The target is an AMP-dependent synthetase/ligase domain-containing protein from Nocardia.

Target sequence: MQTTADTLLIRPVSRSDAAVAVSTPEGTLTHRELDSWSNRLARVLLGMGAGPGVVVAVAVEPLIEDIVSRTAIAKTGATAVPAGTEVPAPAFGITTEDARGGLGDGIAWLVLDDRSTLLRYLTGSDAPLTDAELRGLRPAS

Starting nanobody (VHH), numbered sequentially along the chain: QLQLVESGGGLVQAGGSMRLSCAASRNIEDLQMGWHRQAPGKQRELVAKILGFMITYADSVKGRFTISRDNTKNTVYLQMNSLKVEDTAVYYCAAYDVETDENYWGQGTQVTVSS

Backbone model:
């Protein structure tokens, strides 16, 4: 009995991409969906200056949106903190329209469901972040 | 152009379940997709919508209905559980293109919940 190389290729990691990653009473996300949306949002966050050493406040109540936001922050190398955190001081925050009115103006807030925000990440790439994107396309001097 | 075709409606007993489908003629990943309904003598109302990863439900259906999408099939679903007579309506699939600010509607599918 012989096992061929084709038998070894039958176990692709990509099958887990269709599996449920997040399940809530309101809905579910697969691993593919979580990865796709967090890549798109991460690019928006990079454009706002997210990266290693940067702190991002999170004021997002729905669980799916919170998970996507925190995953996107982590992909940039930034650190997520709760809204209202003063030390370390956040550079900016992520929120929703429903929560925005209860937040101050001391930092800029990315409002996830604002039309301008939606346009930025809905039309952006969902590919994995490249090394150049994570470095801000800056050469070492 | 975007065309939306609903399916899955029909007659169901109260307490039952039904799944509606909406097939789109092109990729829907960048669209707000949703379901609305109109009961006899009432105004059309939002039931559920999904935009990217963000999902919204009408209070009257929370915990009973679930919207989902399969972007590989260009299809949006509405899983309706614990159906009530009050859920009887024509259900419409809707799409909103955030980039062009355009709305698209399906023809509607009748859902009738009998006691």

All structures and effects on binding described here are predicted by computation, and none has been measured.

## Variant 1: Met54 to Leu

Mutating the binder's Met54 to Leu in CDR2 is predicted to stabilize the complex. Both side chains lie against target Glu65, Leu112 and Asp113, and only methionine reaches Leu118. With leucine, however, binder Val98 takes up the Leu118 contact, Phe53 meets target Leu29, and the Ile55 backbone hydrogen-bonds to target Glu65. Binder Glu29 loses both a salt bridge to target Arg40 and an unfavorable approach to target Asp126. The shorter, branched side chain may let its neighbors settle more closely. This variant becomes the working design.

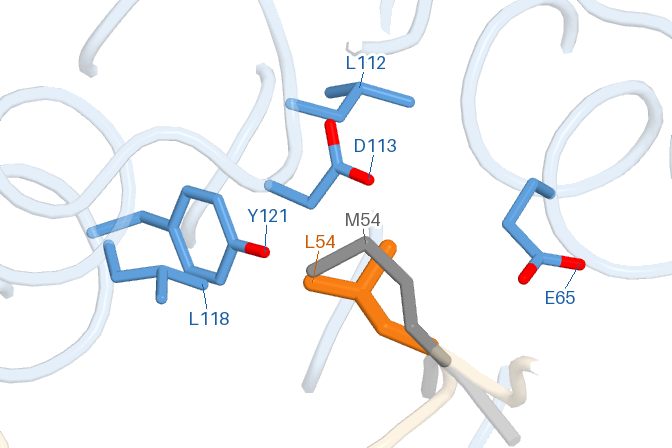
Met54 to Leu, with the old side chain in gray, the new one in orange, and target Glu65, Leu112, Asp113, Leu118 and Tyr121 in blue. Only one of the repeated predictions is pictured each time, with dashes for its possible hydrogen bonds; the text follows the consensus of the predictions, so the two can differ.

## Variant 2: Glu99 to Met

With Glu99 to Met in CDR3, the binder ranks higher. Glutamate rests against target Leu119, whereas methionine rests against Thr123. An uncharged side chain probably suits this leucine-rich helical surface better than a carboxylate, which is costly to withdraw from water. Met99 is carried forward.

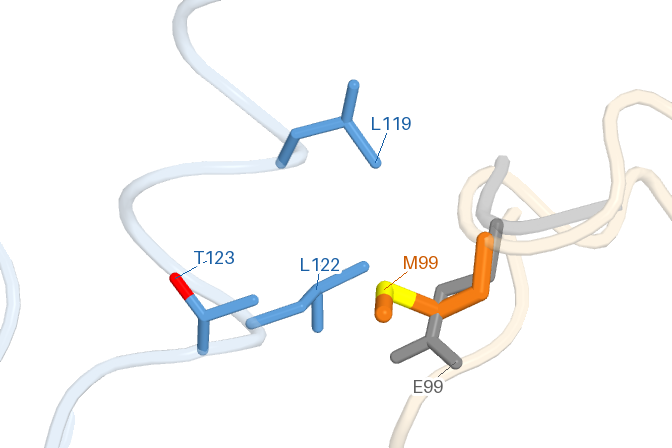
Glu99 to Met beside target Leu119, Leu122 and Thr123.

## Variant 3: Positions 29, 55 and 96

Together, Glu29 to Leu, Ile55 to Phe and Tyr96 to Pro are predicted to destabilize the complex. In CDR1, Glu29 had been forming a salt bridge with target Arg32, while leucine only grazes target Trp37. In CDR2, Phe55 contacts target Gly27 and Ile64 but lacks the backbone hydrogen bond to Glu65. In CDR3, Pro96 loses the hydrogen bond to target Arg115, and binder Val98 and Asp101 separate from target Leu118 and Arg115, respectively.

A new salt bridge between binder Arg69 and target Glu33 apparently does not compensate. The loss cannot be assigned to any one mutation, and none is kept.

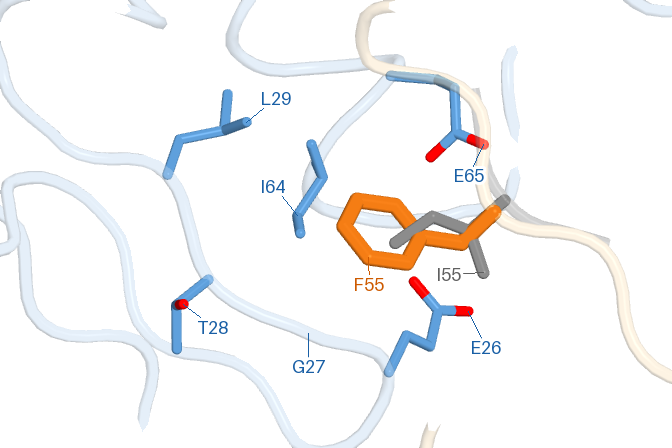
Ile55 to Phe near target Glu26, Gly27, Ile64 and Glu65.

## Variant 4: Tyr96 to Gln

The single mutation Tyr96 to Gln ranks lower than the working design. Tyrosine hydrogen-bonds to target Arg115, whereas glutamine makes no persistent contact with the target. Glutamine can also form hydrogen bonds, so the reach and rigidity of the tyrosine ring are probably what place a polar group at the arginine. Tyr96 stays.

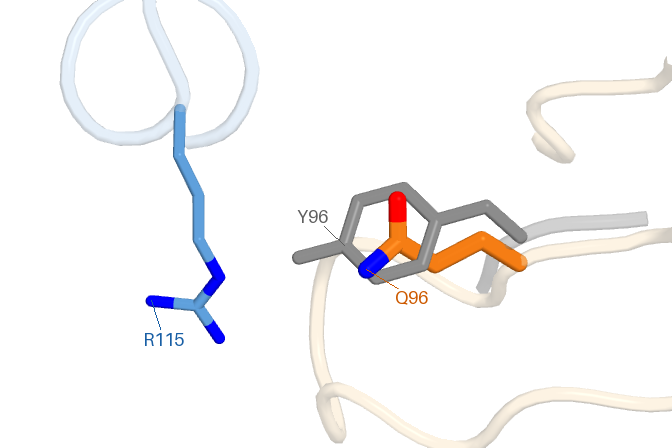
Tyr96 to Gln, shown with target Arg115.

## Variant 5: Positions 51, 54 and 99

This variant combines Leu51 to Phe, Leu54 to Thr and Met99 to Glu, and it ranks lower. In CDR2, Phe51 keeps the contact with target Leu118 and adds Trp37, Tyr121 and Leu122. Thr54 retains target Glu65 and Leu112 but loses Asp113, and Glu99 lies against target Leu122 instead of Thr123. Elsewhere, binder Lys62 gains a salt bridge to target Asp98, while binder Asp101 leaves target Arg115.

Undoing the favorable mutation of variant 2 plausibly contributes, as may the smaller, more polar residue at position 54. The effect of Phe51 itself is unresolved, and the working design is unchanged.

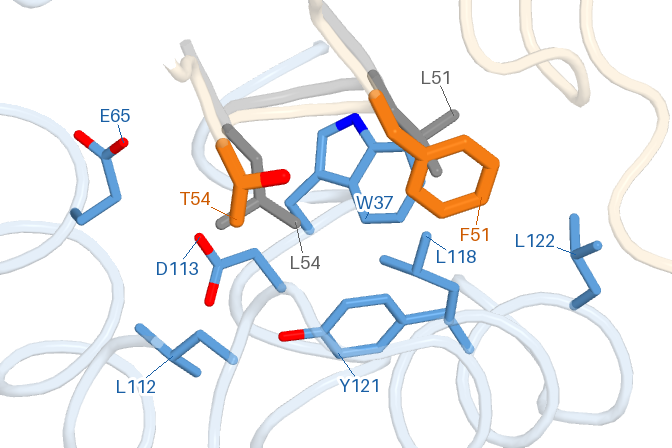
Leu54 to Thr and Leu51 to Phe among target Trp37, Glu65, Leu112, Asp113, Leu118, Tyr121 and Leu122.

## Variant 6: Phe53 to Asp

Phe53 to Asp in CDR2 is predicted to destabilize the complex severely. Phenylalanine occupies a largely hydrophobic pocket formed by target Leu29, Trp37, Glu65, Val68, Leu112 and Tyr121. The aspartate variant cannot be placed reliably on the target, so its contacts are unknown. A small, charged side chain would be expected to leave the pocket underfilled and to repel Glu65. Phe53 is retained.

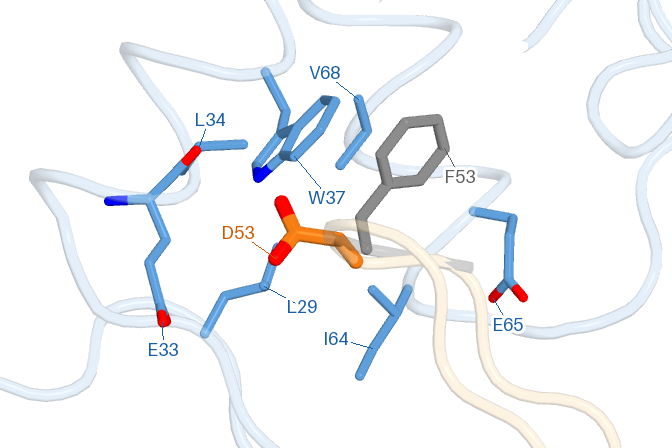
Phe53 to Asp, superimposed on the working design's pose, with target Leu29, Trp37, Ile64, Glu65 and Val68.

## Variant 7: Leu51 to Glu

Mutating Leu51 to Glu gives a binder that ranks far lower. Glutamate still touches target Leu118, as leucine does, but binder Phe53 loses target Leu29 and binder Val98 loses Leu118. The likely cost is a charge pressed against a nonpolar surface, together with looser packing around it. Leucine remains in the working design.

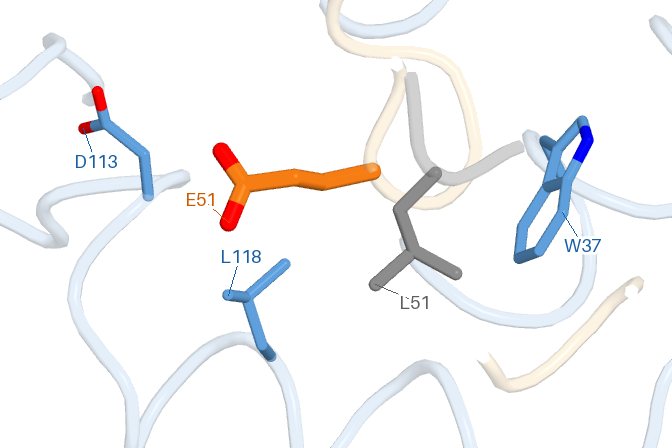
Leu51 to Glu next to target Trp37, Asp113 and Leu118.

## Variant 8: Leu54 to Met

Returning Leu54 to Met is predicted to destabilize the complex. Methionine again adds target Leu118 to the contacts with Glu65, Leu112 and Asp113, while binder Asp101 loses its contact with target Arg115. The result agrees with variant 1 and suggests that shape or lower flexibility matters more here than reach. Leu54 is kept.

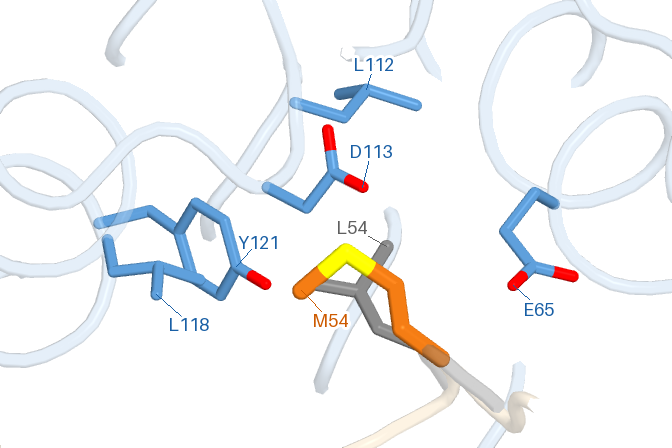
Leu54 to Met with target Glu65, Leu112, Asp113, Leu118 and Tyr121.

## Variant 9: Asp30 to Val

Asp30 to Val in CDR1 leaves the ranking essentially unchanged. Aspartate only brushes target Arg40 and Leu122, whereas valine sits against Leu122. Binder Glu29 also comes close to the like-charged target Asp126. The two effects may cancel, or both may be minor. The mutation is not adopted.

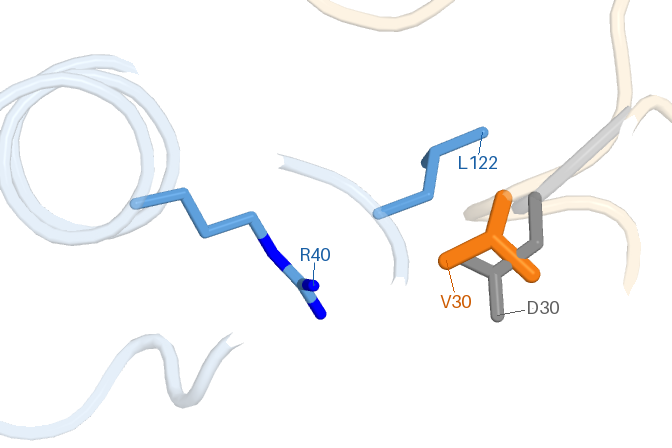
Asp30 to Val beside target Arg40 and Leu122.

## Variant 10: Positions 30, 32 and 56

The combination of Asp30 to Phe, Gln32 to Arg and Thr56 to Lys is predicted to stabilize the complex. Phe30 makes firmer contact with target Arg40 and Leu122 than aspartate does. Also in CDR1, Arg32 keeps glutamine's glancing contact with target Leu118 and adds another with Asp113. In CDR2, where Thr56 has no lasting partner, Lys56 forms a salt bridge with target Asp98.

Both added positive charges lie near target carboxylates, so charge complementarity is a plausible explanation, although this variant does not separate it from the new packing. All three mutations enter the working design.

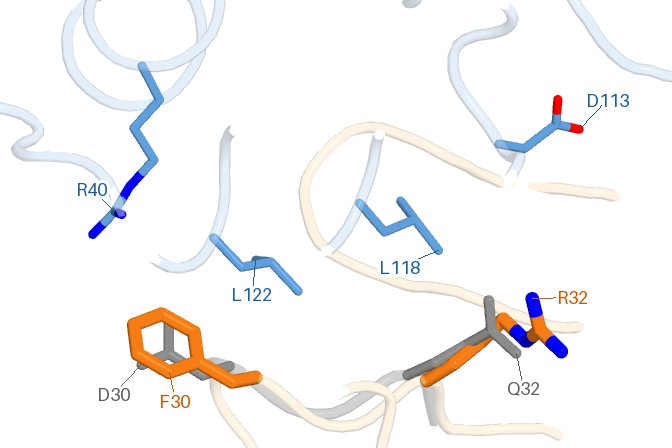
Asp30 to Phe and Gln32 to Arg with target Arg40, Asp113, Leu118 and Leu122.

## Variant 11: Positions 30, 32 and 53

A binder carrying Phe30 to Tyr, Arg32 to Lys and Phe53 to Trp ranks far lower. Tyr30 adds target Trp37 to the contacts made by phenylalanine, and Lys32 still grazes target Leu118 but no longer Asp113. Trp53 touches all of phenylalanine's pocket partners and also target Leu41. Binder Met99, which in the working design now lies against target Leu122, loses that contact.

The indole may be too bulky for the pocket, but the contacts do not clearly account for so large a drop, and the other mutations may share in it. None is carried forward.

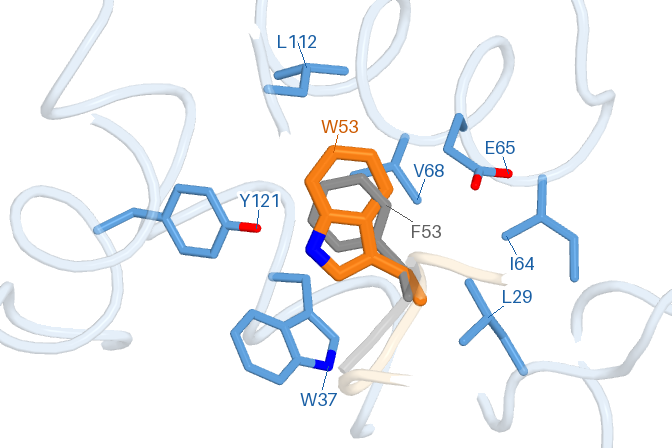
Phe53 to Trp among target Leu29, Trp37, Glu65, Val68, Leu112 and Tyr121.

## Variant 12: Phe30 to Met

Phe30 to Met ranks about level with the working design. Methionine maintains the contact with target Arg40 but not with Leu122, which binder Met99 also loses. These particular contacts with Leu122 therefore seem to contribute little. Phe30 stays in place.

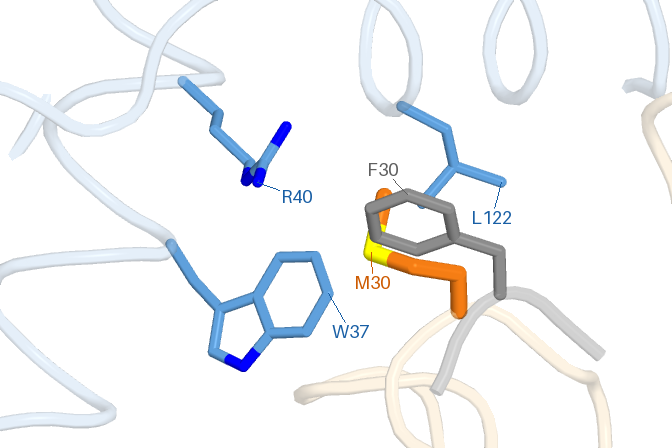
Phe30 to Met near target Trp37, Arg40 and Leu122.

## Variant 13: Gly52 to Met

In CDR2, Gly52 to Met is predicted to destabilize the complex. Glycine makes only marginal contact with target Trp37, while methionine lies against Trp37, Tyr121 and Leu122. At the same time, binder Phe53 loses target Leu29 and binder Met99 loses target Leu122. The added side chain may displace its neighbors, or the loop may need a backbone shape that glycine adopts more easily. Gly52 is retained.

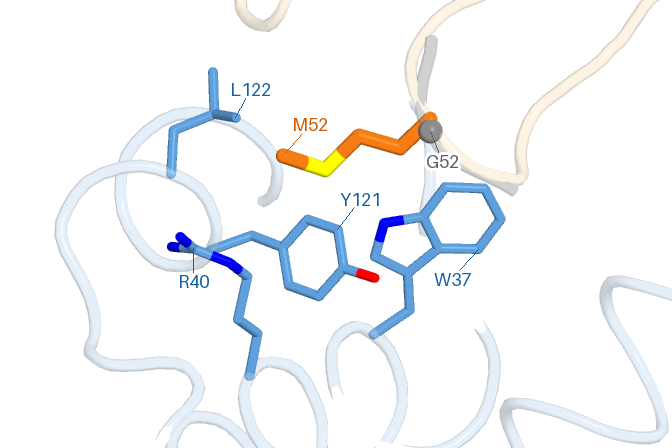
Gly52 to Met with target Trp37, Arg40, Tyr121 and Leu122.

## Variant 14: Phe30 to Asp

Reverting Phe30 to Asp has no appreciable effect on predicted stability. Aspartate contacts target Leu122 but not Arg40, and binder Met99 again separates from Leu122. Along with the valine and methionine variants, this marks position 30 as tolerant. It also implies that the gain in variant 10 comes mainly from binder Arg32, Lys56 or both. The working design keeps Phe30.

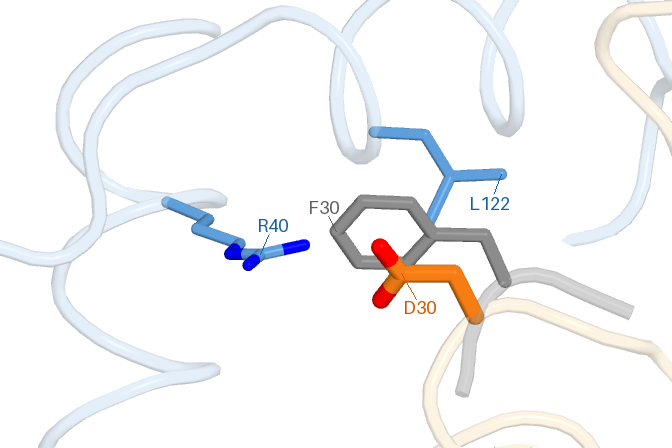
Phe30 to Asp beside target Arg40 and Leu122.

## Variant 15: Positions 52, 99 and 103

With Gly52 to Leu, Met99 to Leu and Asn103 to Asp, the binder ranks lower. Like methionine at that position, Leu52 reaches target Trp37, Tyr121 and Leu122, and binder Phe53 now loses both target Leu29 and Leu112. In the working design, Met99 contacts target Leu122 and Thr123 and makes a backbone hydrogen bond to Arg115, whereas Leu99 merely skims target Arg115, Leu119 and Thr123. Neither residue at position 103 of CDR3 engages the target consistently.

Crowding at position 52 would be consistent with variant 13, though the looser fit at position 99 may also count. These mutations are set aside.

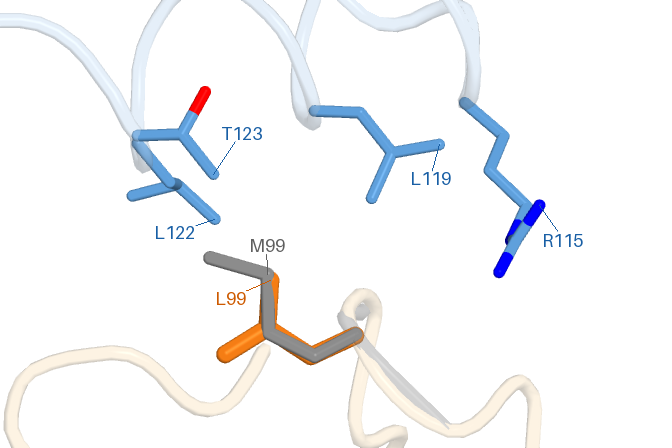
Met99 to Leu alongside target Arg115, Leu119, Leu122 and Thr123.

## Variant 16: Phe53 to Leu

Phe53 to Leu is predicted to destabilize the complex greatly. Leucine preserves the contacts with target Leu29, Trp37 and Val68 but misses Glu65, Leu112 and Tyr121, and binder Met99 loses target Leu122. Hydrophobicity alone thus appears insufficient, and the pocket probably favors a flat ring of phenylalanine's size. Phe53 remains.

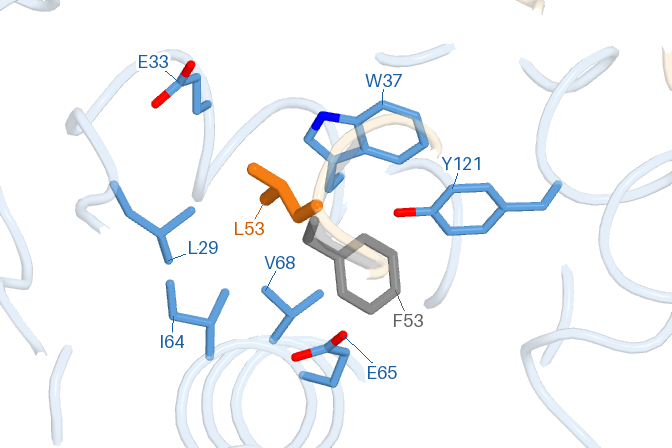
Phe53 to Leu among target Leu29, Trp37, Glu65, Val68 and Tyr121.

## Final design

The best design overall is variant 10, which ranks far higher than the starting nanobody. It carries Asp30 to Phe, Gln32 to Arg, Met54 to Leu, Thr56 to Lys and Glu99 to Met, and its interface is predicted with confidence.

Final sequence: QLQLVESGGGLVQAGGSMRLSCAASRNIEFLRMGWHRQAPGKQRELVAKILGFLIKYADSVKGRFTISRDNTKNTVYLQMNSLKVEDTAVYYCAAYDVMTDENYWGQGTQVTVSS

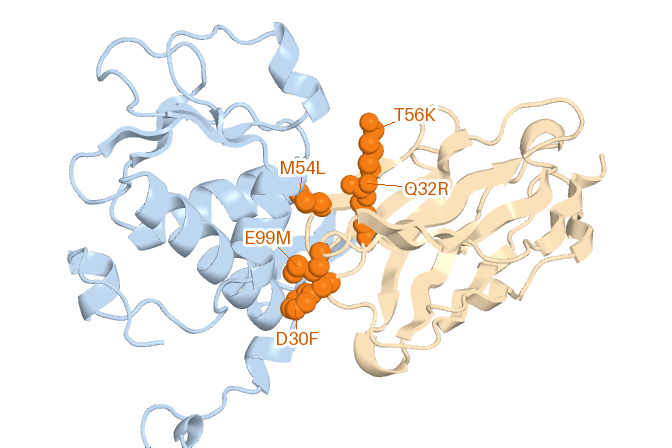
The final complex, with the target in pale blue, the binder in pale orange and the side chains that differ from the start as orange spheres.

## What the predictions favor

The predictions favor a closely fitted hydrophobic CDR2. At its center, Phe53 fills the pocket lined by target Leu29, Trp37, Glu65, Val68, Leu112 and Tyr121. Around it, the preferred residues are a nonpolar Leu51 against target Leu118, glycine at position 52, and leucine rather than methionine at position 54. Polar contacts border this core: the Ile55 backbone bonds to target Glu65, Tyr57 bonds to the backbone of target Glu26, and Lys56 pairs with target Asp98. Positive charges at binder positions 32 and 56 appear helpful, although their shares are unresolved.

In CDR3, the predictions favor Tyr96 hydrogen-bonded to target Arg115, which also meets binder Asp101 and forms backbone hydrogen bonds with Val98 and Met99. The nonpolar side chains of those last two residues cover target Leu118, Leu119, Leu122 and Thr123. Position 30 in CDR1 accepts Asp, Val, Met or Phe about equally.

The changes to avoid are a negative charge at binder position 51, 53 or 99, a bulky side chain at 52, a smaller residue (and possibly a larger one) at 53, and loss of the tyrosine at 96. Additional contacts at one position do not ensure a higher rank, particularly when established contacts elsewhere are lost.